The target was a MerR family transcriptional regulator from Bacteroidota.

Target sequence: MGEEKRISVEQCCAYYSIEISFMQQLDEHGLINLSHSKEKTFIDYEQLADLERYIRLHYDLEINMEGLETIKHLLQRIQNLQNEVKRLHNESHTGNS

Starting minibinder sequence: MSERVRKASQELLEEARKRGALEPIADLYSQLVELAWQEISEEIEEEIVSIFREAREALKAAR

Predicted complex (target, then binder):
């Protein structure tokens, strides 16, 4: 009740035609978060967009885990900038300095 | 959009085109361009340039 919206790693690997070891490596490097329940491993649907990006970068362009980590950090920095710009536009007051 | 940002963006696009990486990097690229068109401080502008350049280096280091 409320634990839906996730897919097993086995089903995910079959869908994308990728190796389970790749998903394990992503998890090990902190690029995705896998959860464990009853000897099965799952990934949240929320993370599938990120996974698809990593799949393309790795399998199509041979970008290694270090490169994927870099891309992840860059996307986070972009999100932080978007939030900051939004905040500054909303706070167009003299108190902003 | 400043000249520094424009140049950094062009360099990323050139590298992505050369590697066939346009699609996987498109989301990152478009978000940075959208930010660069807004009214932003020089400090934020420098961060955008840095991100473009780091993304380009990530694509170059792939192997």
């Amino acid at each position: 009740m409320g634990e839906e919206k996730r897919i097993s790693v086995e089903q995910c690997c079959a869908y994308y035609s990728i190796e389970i070891s790749f998903m394990q490596q992503l998890d090990e490097h902190g690029l995705i978060n896998l959860s464990h329940s009853k000897e099965k491993t799952f990934i949240d649907y929320e993370q599938l967009a990120d996974l698809e990006r990593y799949i393309r970068l790795h399998y199509d362009l041979e970008i290694n885990m270090e490169g994927l980590e870099t891309i992840k950090h860059l996307l986070q920095r972009i999100q932080n900038l978007q939030n900051e710009v939004k905040r500054l536009h909303n706070e167009s007051h003299t108190g902003n300095s | 959009m400043s000249e520094r940002v424009r140049k950094a963006s062009q360099e990323l696009l050139e590298e992505a085109r050369k590697r066939g990486a346009l699609e996987p990097i498109a989301d990152l690229y478009s978000q940075l361009v959208e930010l660069a068109w807004q009214e932003i401080s020089e400090e934020i502008e420098e961060e955008i340039v840095s991100i473009f350049r780091e993304a380009r280096e990530a694509l170059k280091a792939a192997r």

All structures and binding outcomes below were computed, and none has been tested by experiment.

## Design 1: p.Ala62Leu

Introduced into the starting binder, p.Ala62Leu lowered the predicted affinity. Ala62, in the binder's C-terminal loop, had rested against target Ile63. The larger leucine also reached target Leu61, but the hydrogen bond from binder Arg19 to the Leu61 backbone disappeared, possibly a sign of local crowding. The starting sequence remained the parent.

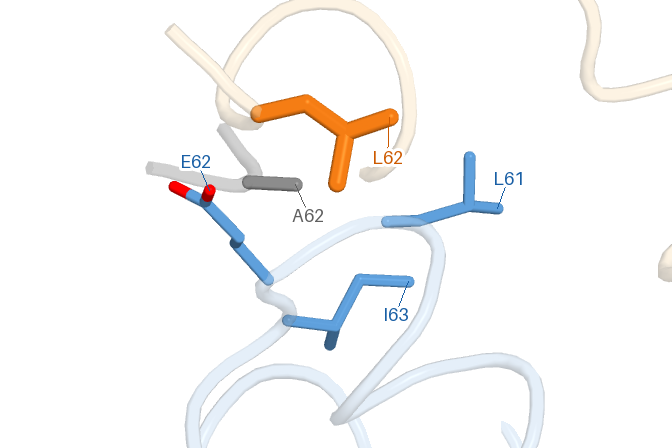
The p.Ala62Leu edit, with the old side chain in gray, the new one in orange, and target Leu61, Glu62 and Ile63 in blue. Only one of the repeated predictions is pictured each time, with dashes for its possible hydrogen bonds; the text counts only contacts that most of the models share.

## Design 2: p.Gly20Pro and p.Gln31Leu

Paired edits p.Gly20Pro and p.Gln31Leu were strongly unfavorable for predicted binding. In the parent, loop residue Gly20 grazed target Leu61, while Gln31 in helix 2 lay against target Ile78 and hydrogen-bonded to target Gln82. The variant could not be placed reliably. Proline restricts the backbone and a leucine side chain cannot hydrogen-bond, so either edit could have been responsible.

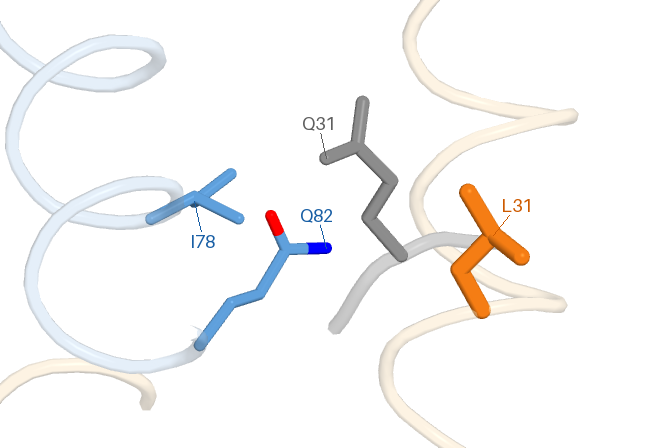
The p.Gln31Leu edit beside target Ile78 and Gln82, with the variant laid onto the parent's pose.

## Design 3: p.Arg19Ala and p.Glu23Asp

For p.Arg19Ala with p.Glu23Asp, the computed consequence was much weaker binding. Arg19 in binder helix 1 had bonded to the backbone of target Leu61, and Glu23 in helix 2 had formed a salt bridge with target Arg56. No dependable complex emerged. Alanine cannot make the former bond and aspartate may be too short for the latter, but their effects were not separated.

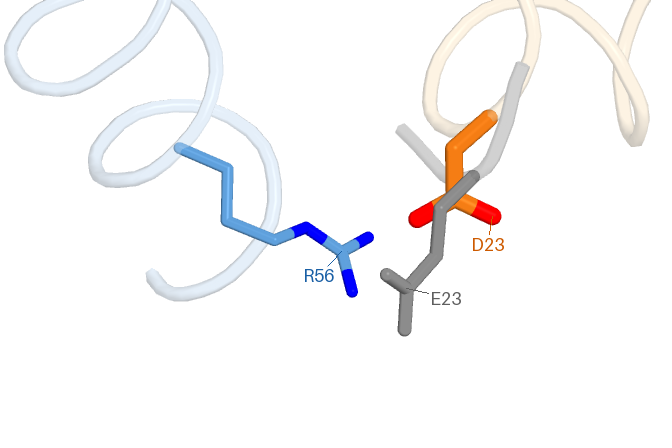
The p.Glu23Asp edit beside target Arg56.

## Design 4: p.Pro24Gln and p.Ala58Glu

Introduced together, p.Pro24Gln and p.Ala58Glu improved the predicted affinity. In binder helix 2, Pro24 had touched target Leu57, whereas Gln24 hydrogen-bonded to target Asp60 and lay against Leu61. In helix 3, Glu58 kept alanine's contact with target Thr70 and extended to Ile71. Binder Ile40 also met target Val85. The longer side chains plausibly covered the target better, although neither could be credited alone. This design became the parent.

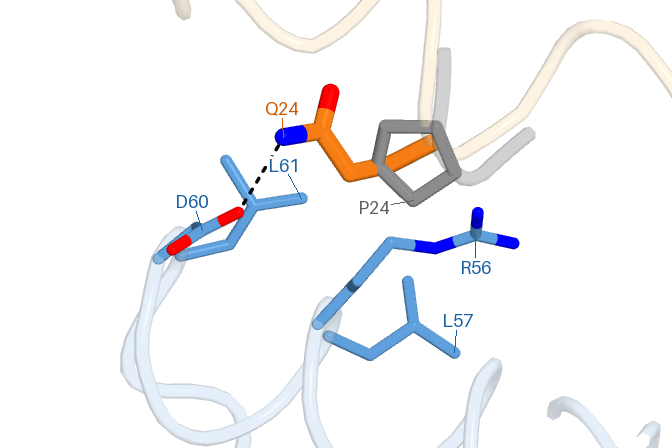
The p.Pro24Gln edit among target Arg56, Leu57, Asp60 and Leu61.

## Design 5: p.Leu35Phe

Against the target, p.Leu35Phe was predicted to be highly unfavorable. Leu35 in binder helix 2 had nestled among target Leu81, Gln82 and Val85, and with phenylalanine the binding arrangement became uncertain. Both residues are hydrophobic, which suggested that the site could not accommodate a bulky, rigid ring.

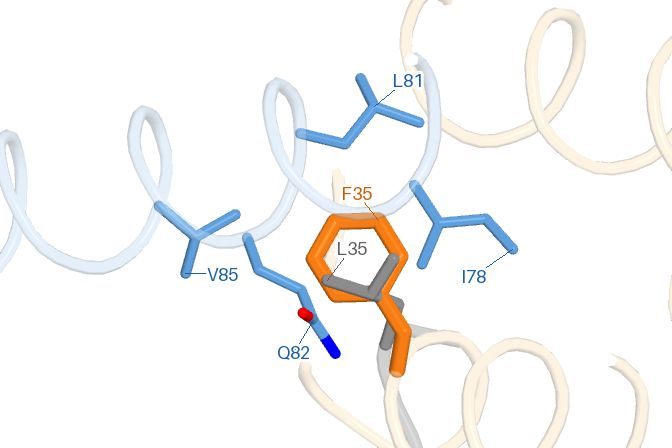
The p.Leu35Phe edit among target Ile78, Leu81, Gln82 and Val85.

## Design 6: p.Arg63Met

With p.Arg63Met, modelled binding worsened greatly. The binder's terminal arginine had only skimmed target Leu61 and Glu62, and methionine made no lasting contact. Binder Gln24 gained contact with target Arg56, but binder Arg19 lost its hydrogen bond and Ile40 left target Val85. Removing a positive charge near target Glu62 may have mattered, though the contacts did not account for so large a decline.

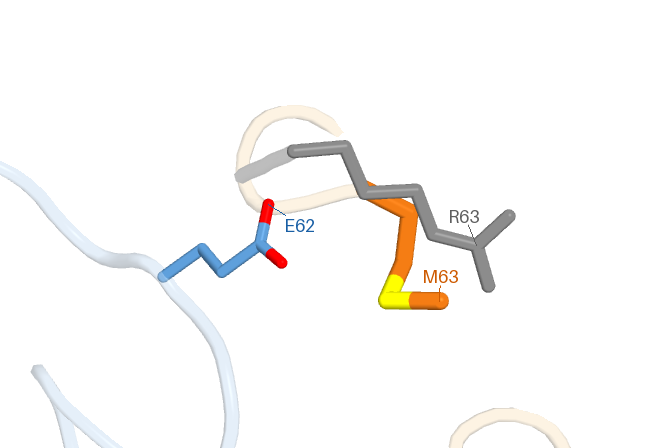
The p.Arg63Met edit beside target Glu62.

## Design 7: p.Ile51Gln

Placed in the parent, p.Ile51Gln severely compromised the predicted affinity. Ile51 in binder helix 3 had fitted against target Leu74, Arg77 and Ile78, and the variant had no trustworthy position on the target. Burying a polar amide in this largely hydrophobic patch was probably costly.

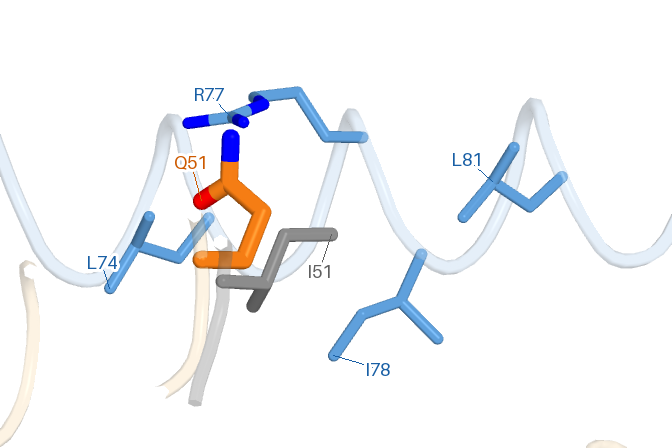
The p.Ile51Gln edit among target Leu74, Arg77, Ile78 and Leu81, with the variant superimposed on the parent's pose.

## Design 8: p.Asp27Glu and p.Ile44Val

The combination of p.Asp27Glu and p.Ile44Val was very unfavorable for computed binding. In this parent, Asp27 in helix 2 hardly reached target Arg53, and the longer glutamate formed a salt bridge with it. In binder helix 3, Ile44 had spanned target Leu81 and Val85, but valine retained only Leu81. The lost hydrophobic contact may have outweighed the new charge pair, although neither edit was tested alone.

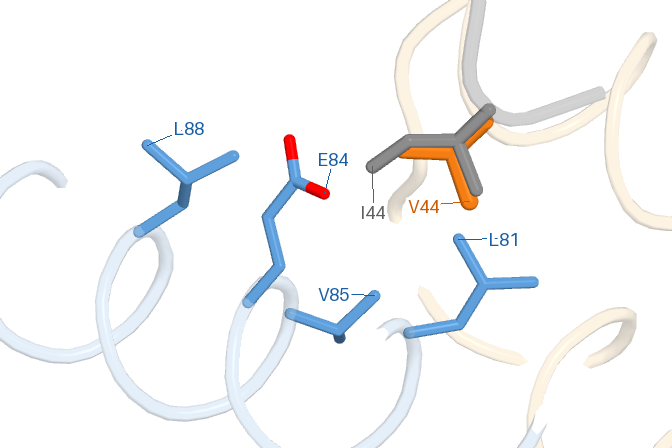
The p.Ile44Val edit near target Leu81, Glu84, Val85 and Leu88.

## Design 9: p.Leu28Val and p.Ser50Gln

For p.Leu28Val with p.Ser50Gln, the result was a steep fall in predicted binding. Leu28 in binder helix 2 had contacted target Leu75 and Ile78, and Ser50 in helix 3 had hydrogen-bonded to target Arg77. The new complex was too uncertain to interpret. Valine is shorter than leucine and less suited to helices, while glutamine is much longer than serine, so either could have spoiled the fit.

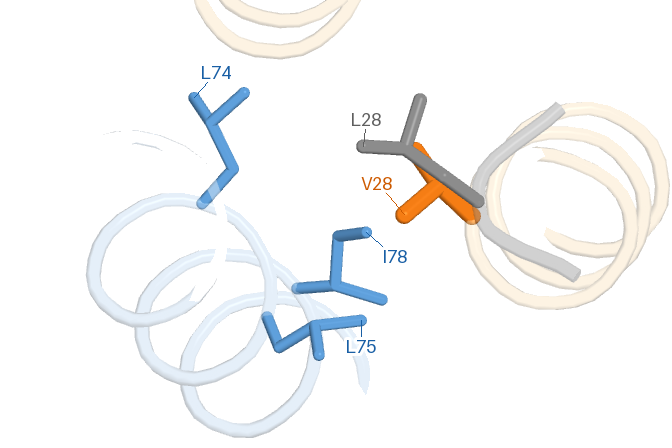
The p.Leu28Val edit near target Leu74, Leu75 and Ile78.

## Design 10: p.Trp37Glu

Introduced into binder helix 2, p.Trp37Glu raised the predicted affinity. Neither side chain engaged the target consistently. Elsewhere, binder Gln24 picked up target Arg56 and binder Ile40 lost target Val85. These shifts offered no clear explanation, though replacing a large aromatic group with a charged one may have suited a position outside the interface. The edit was carried forward into the new parent.

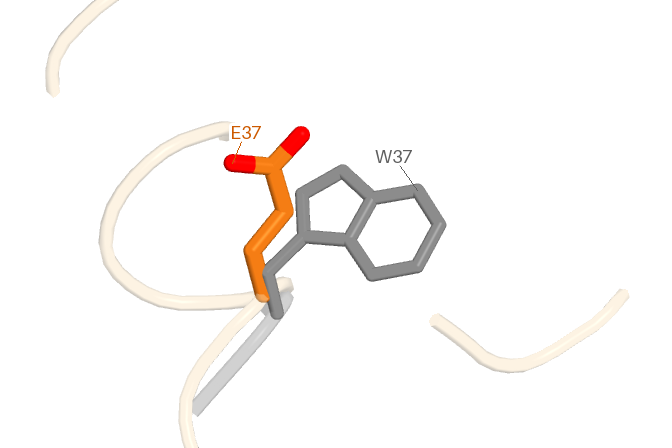
The p.Trp37Glu edit, with no target residue near enough to be drawn.

## Design 11: p.Gln24Glu and p.Glu58Val

Together, p.Gln24Glu and p.Glu58Val had essentially no effect on predicted binding. Binder Glu24 kept target Leu61 and exchanged target Arg56 for Leu57, but put a negative charge near target Asp60, where glutamine had made a hydrogen bond. Binder Val58 retained contacts with target Gly67, Thr70 and Ile71 and added Ile63. Repulsion at one site may have offset better packing at the other. Neither edit was kept.

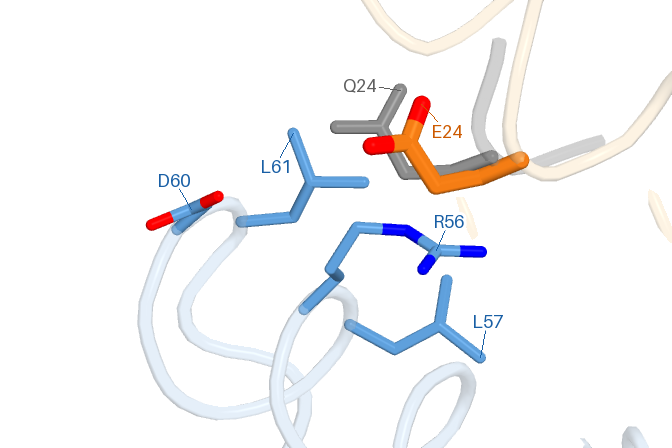
The p.Gln24Glu edit among target Arg56, Leu57, Asp60 and Leu61.

## Design 12: p.Ala55Met

With p.Ala55Met, modelled binding improved. Ala55 in binder helix 3 had scarcely reached target Leu74, whereas methionine lay against both Ile71 and Leu74. Its flexible hydrophobic chain probably filled space that alanine had left open. Nearby, binder Glu58 gave up target Gly67 and Ile71, keeping Thr70. This design became the parent.

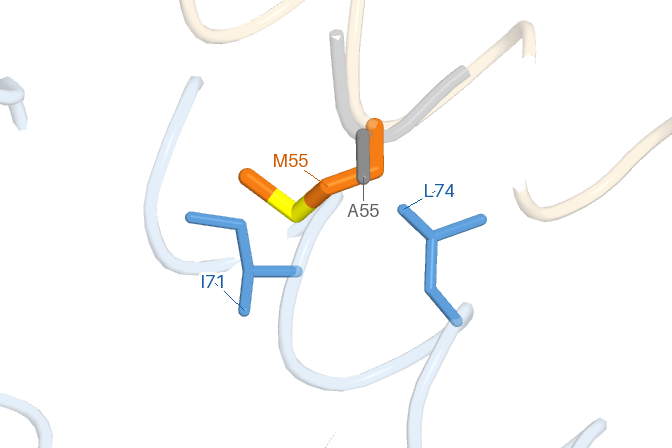
The p.Ala55Met edit beside target Ile71 and Leu74.

## Design 13: p.Glu58Ile

In the new parent, p.Glu58Ile gave a far lower predicted affinity. Binder Glu58 had leaned on target Thr70, and the isoleucine variant could not be positioned with confidence. A branched hydrophobic side chain may have fitted poorly one helical turn from binder Met55, or the lost charge may have mattered.

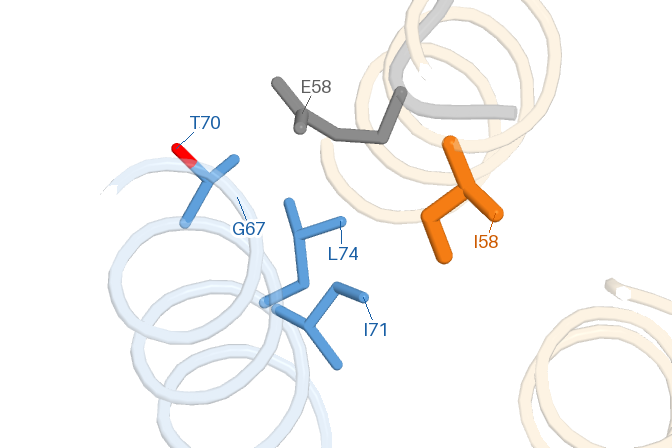
The p.Glu58Ile edit near target Gly67, Thr70, Ile71 and Leu74, with the variant laid onto the parent's pose.

## Design 14: p.Arg19Gly

Against the target, p.Arg19Gly was predicted to be roughly neutral. Binder Arg19 had hydrogen-bonded to the backbone of target Leu61, which glycine merely brushed. The bond thus appeared dispensable in this parent, which cautioned against blaming its loss for the results of designs 1, 3 and 6. The parent kept Arg19.

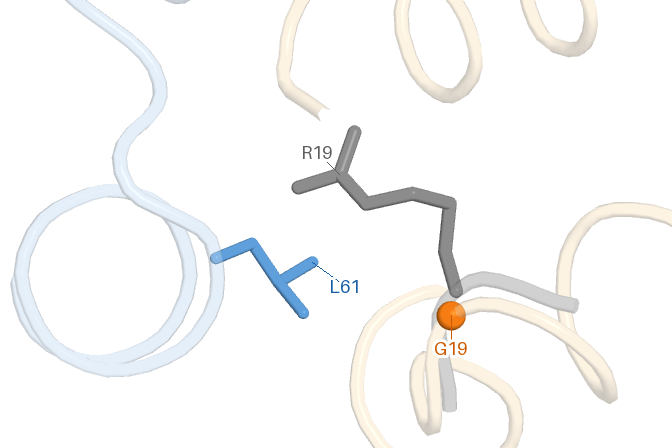
The p.Arg19Gly edit beside target Leu61.

## Design 15: p.Glu58Leu

For p.Glu58Leu, the computed consequence was a large loss of binding. Whereas binder Glu58 had contacted target Thr70, no reliable interface was obtained with leucine. Because leucine favors helices, poor helix formation was an unlikely common explanation for this result and that of isoleucine.

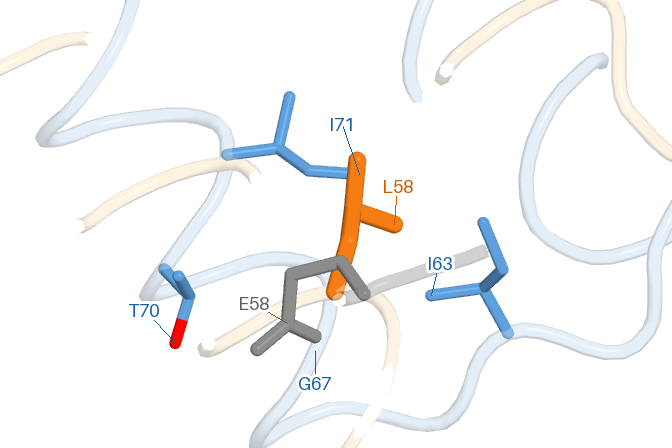
The p.Glu58Leu edit near target Ile63, Gly67, Thr70 and Ile71, with the variant overlaid on the parent's pose.

## Design 16: p.Leu59Lys

Introduced into binder helix 3, p.Leu59Lys sharply reduced the predicted affinity. Leu59 had made only glancing contact with target Leu61, yet the lysine variant's placement was doubtful. That contact did not explain the result. Leucine may have supported the binder's own fold, or a charge may have been poorly tolerated near hydrophobic target residues.

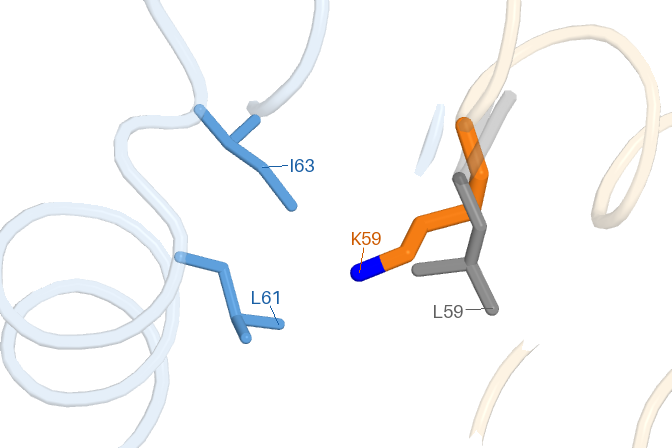
The p.Leu59Lys edit beside target Leu61 and Ile63, with the variant superimposed on the parent's pose.

## Design 17: p.Glu58Val

On its own, p.Glu58Val was strongly unfavorable for modelled binding. The parent's Glu58 had touched target Thr70, while the variant yielded no credible binding mode. Valine had been tolerated in design 11, where the binder carried Glu24 and Ala55, so its effect appeared to depend on context. Competition with Met55 for space near target Ile71 would fit the valine, leucine and isoleucine results, but was not established.

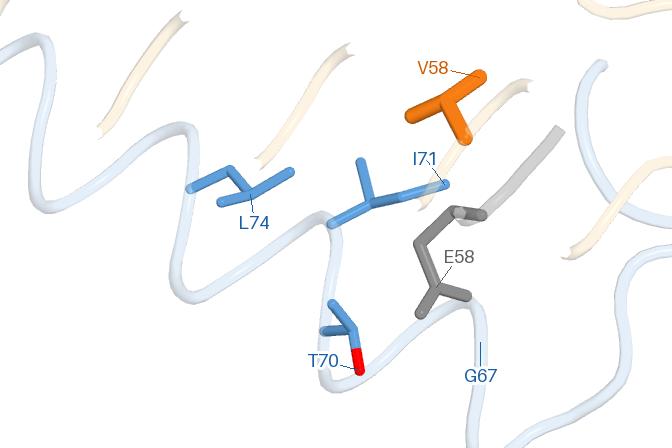
The p.Glu58Val edit near target Gly67, Thr70, Ile71 and Leu74, with the variant laid onto the parent's pose.

## Design 18: p.Gly20Tyr

With p.Gly20Tyr, predicted binding became much worse. Binder Gly20 had lightly touched target Leu61, and tyrosine found no stable partner on the target. The contacts explained little, but the loop between binder helices 1 and 2 may need backbone angles that glycine adopts most easily. This would also fit the proline result in design 2.

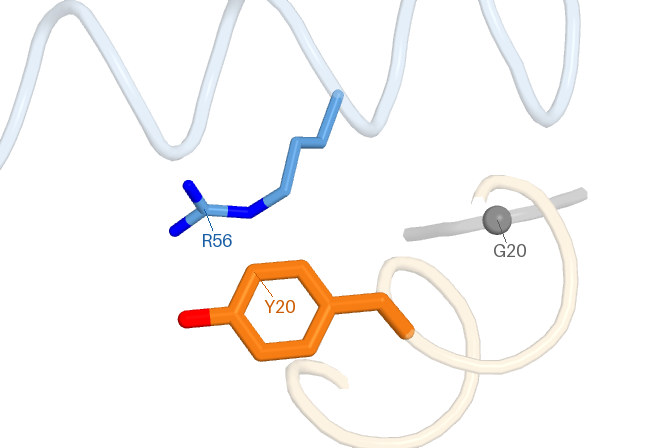
The p.Gly20Tyr edit near target Arg56, with the parent laid onto the variant's pose.

## Design 19: p.Glu54Tyr

Placed in binder helix 3, p.Glu54Tyr greatly compromised the predicted affinity. Glu54 had lain along target Leu74 and formed a salt bridge with target Arg77. With tyrosine the complex was poorly defined, plausibly because the ring both removed the complementary charge and added bulk.

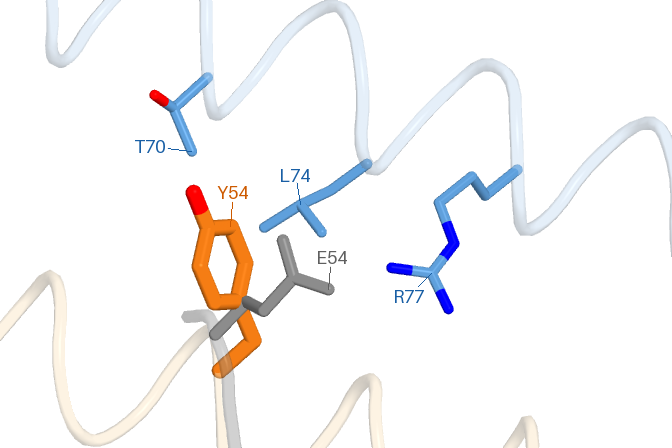
The p.Glu54Tyr edit near target Thr70, Leu74 and Arg77.

## The top-ranked design

Design 12 ranked highest, with far better predicted binding than the starting binder. It carried p.Pro24Gln, p.Trp37Glu, p.Ala55Met and p.Ala58Glu, and its interface was modelled with confidence.

Final sequence: MSERVRKASQELLEEARKRGALEQIADLYSQLVELAEQEISEEIEEEIVSIFREMREELKAAR

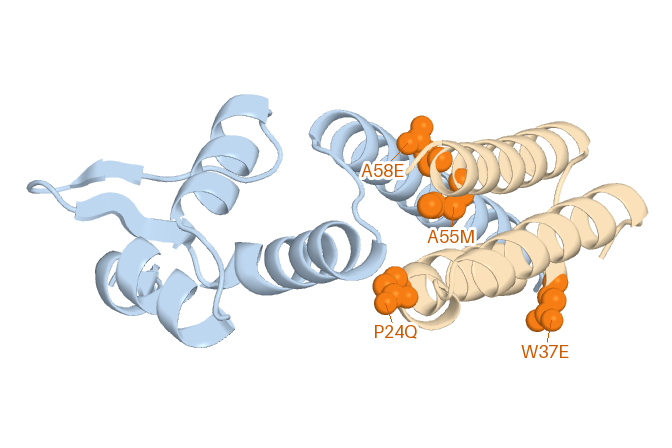
The whole final complex, with the target in pale blue, the binder in pale orange and the side chains that differ from the start as orange spheres.

## What the predictions favored

The predictions favored a binder whose helices 2 and 3 covered the hydrophobic stripe of target Ile71, Leu74, Leu75, Ile78, Leu81 and Val85 with nonaromatic, nonpolar side chains. Binder Leu28, Leu32, Leu35, Ile44, Ile51 and Met55 filled this role. Single edits supported leucine over phenylalanine at 35, isoleucine over glutamine at 51, and methionine over alanine at 55.

Complementary polar groups bordered the stripe. Binder Glu47, Ser50 and Glu54 engaged target Arg77, binder Asp27 paired with target Arg53, and binder Gln24 and Gln31 hydrogen-bonded to target Asp60 and Gln82, respectively. Of these binder positions, only 54 was edited alone, so the individual value of the others was less certain.

At the binder's periphery, the predictions favored Gly20, Glu37, Leu59, Ala62 and Arg63 despite their limited or absent target contact, while Arg19 could give way to glycine. They argued against aromatic rings at binder positions 20, 35 and 54, a polar residue at 51, and branched hydrophobic residues at 58 alongside Met55. Shortening binder Leu28 or Ile44 to valine was also suspect, although that evidence came only from paired edits.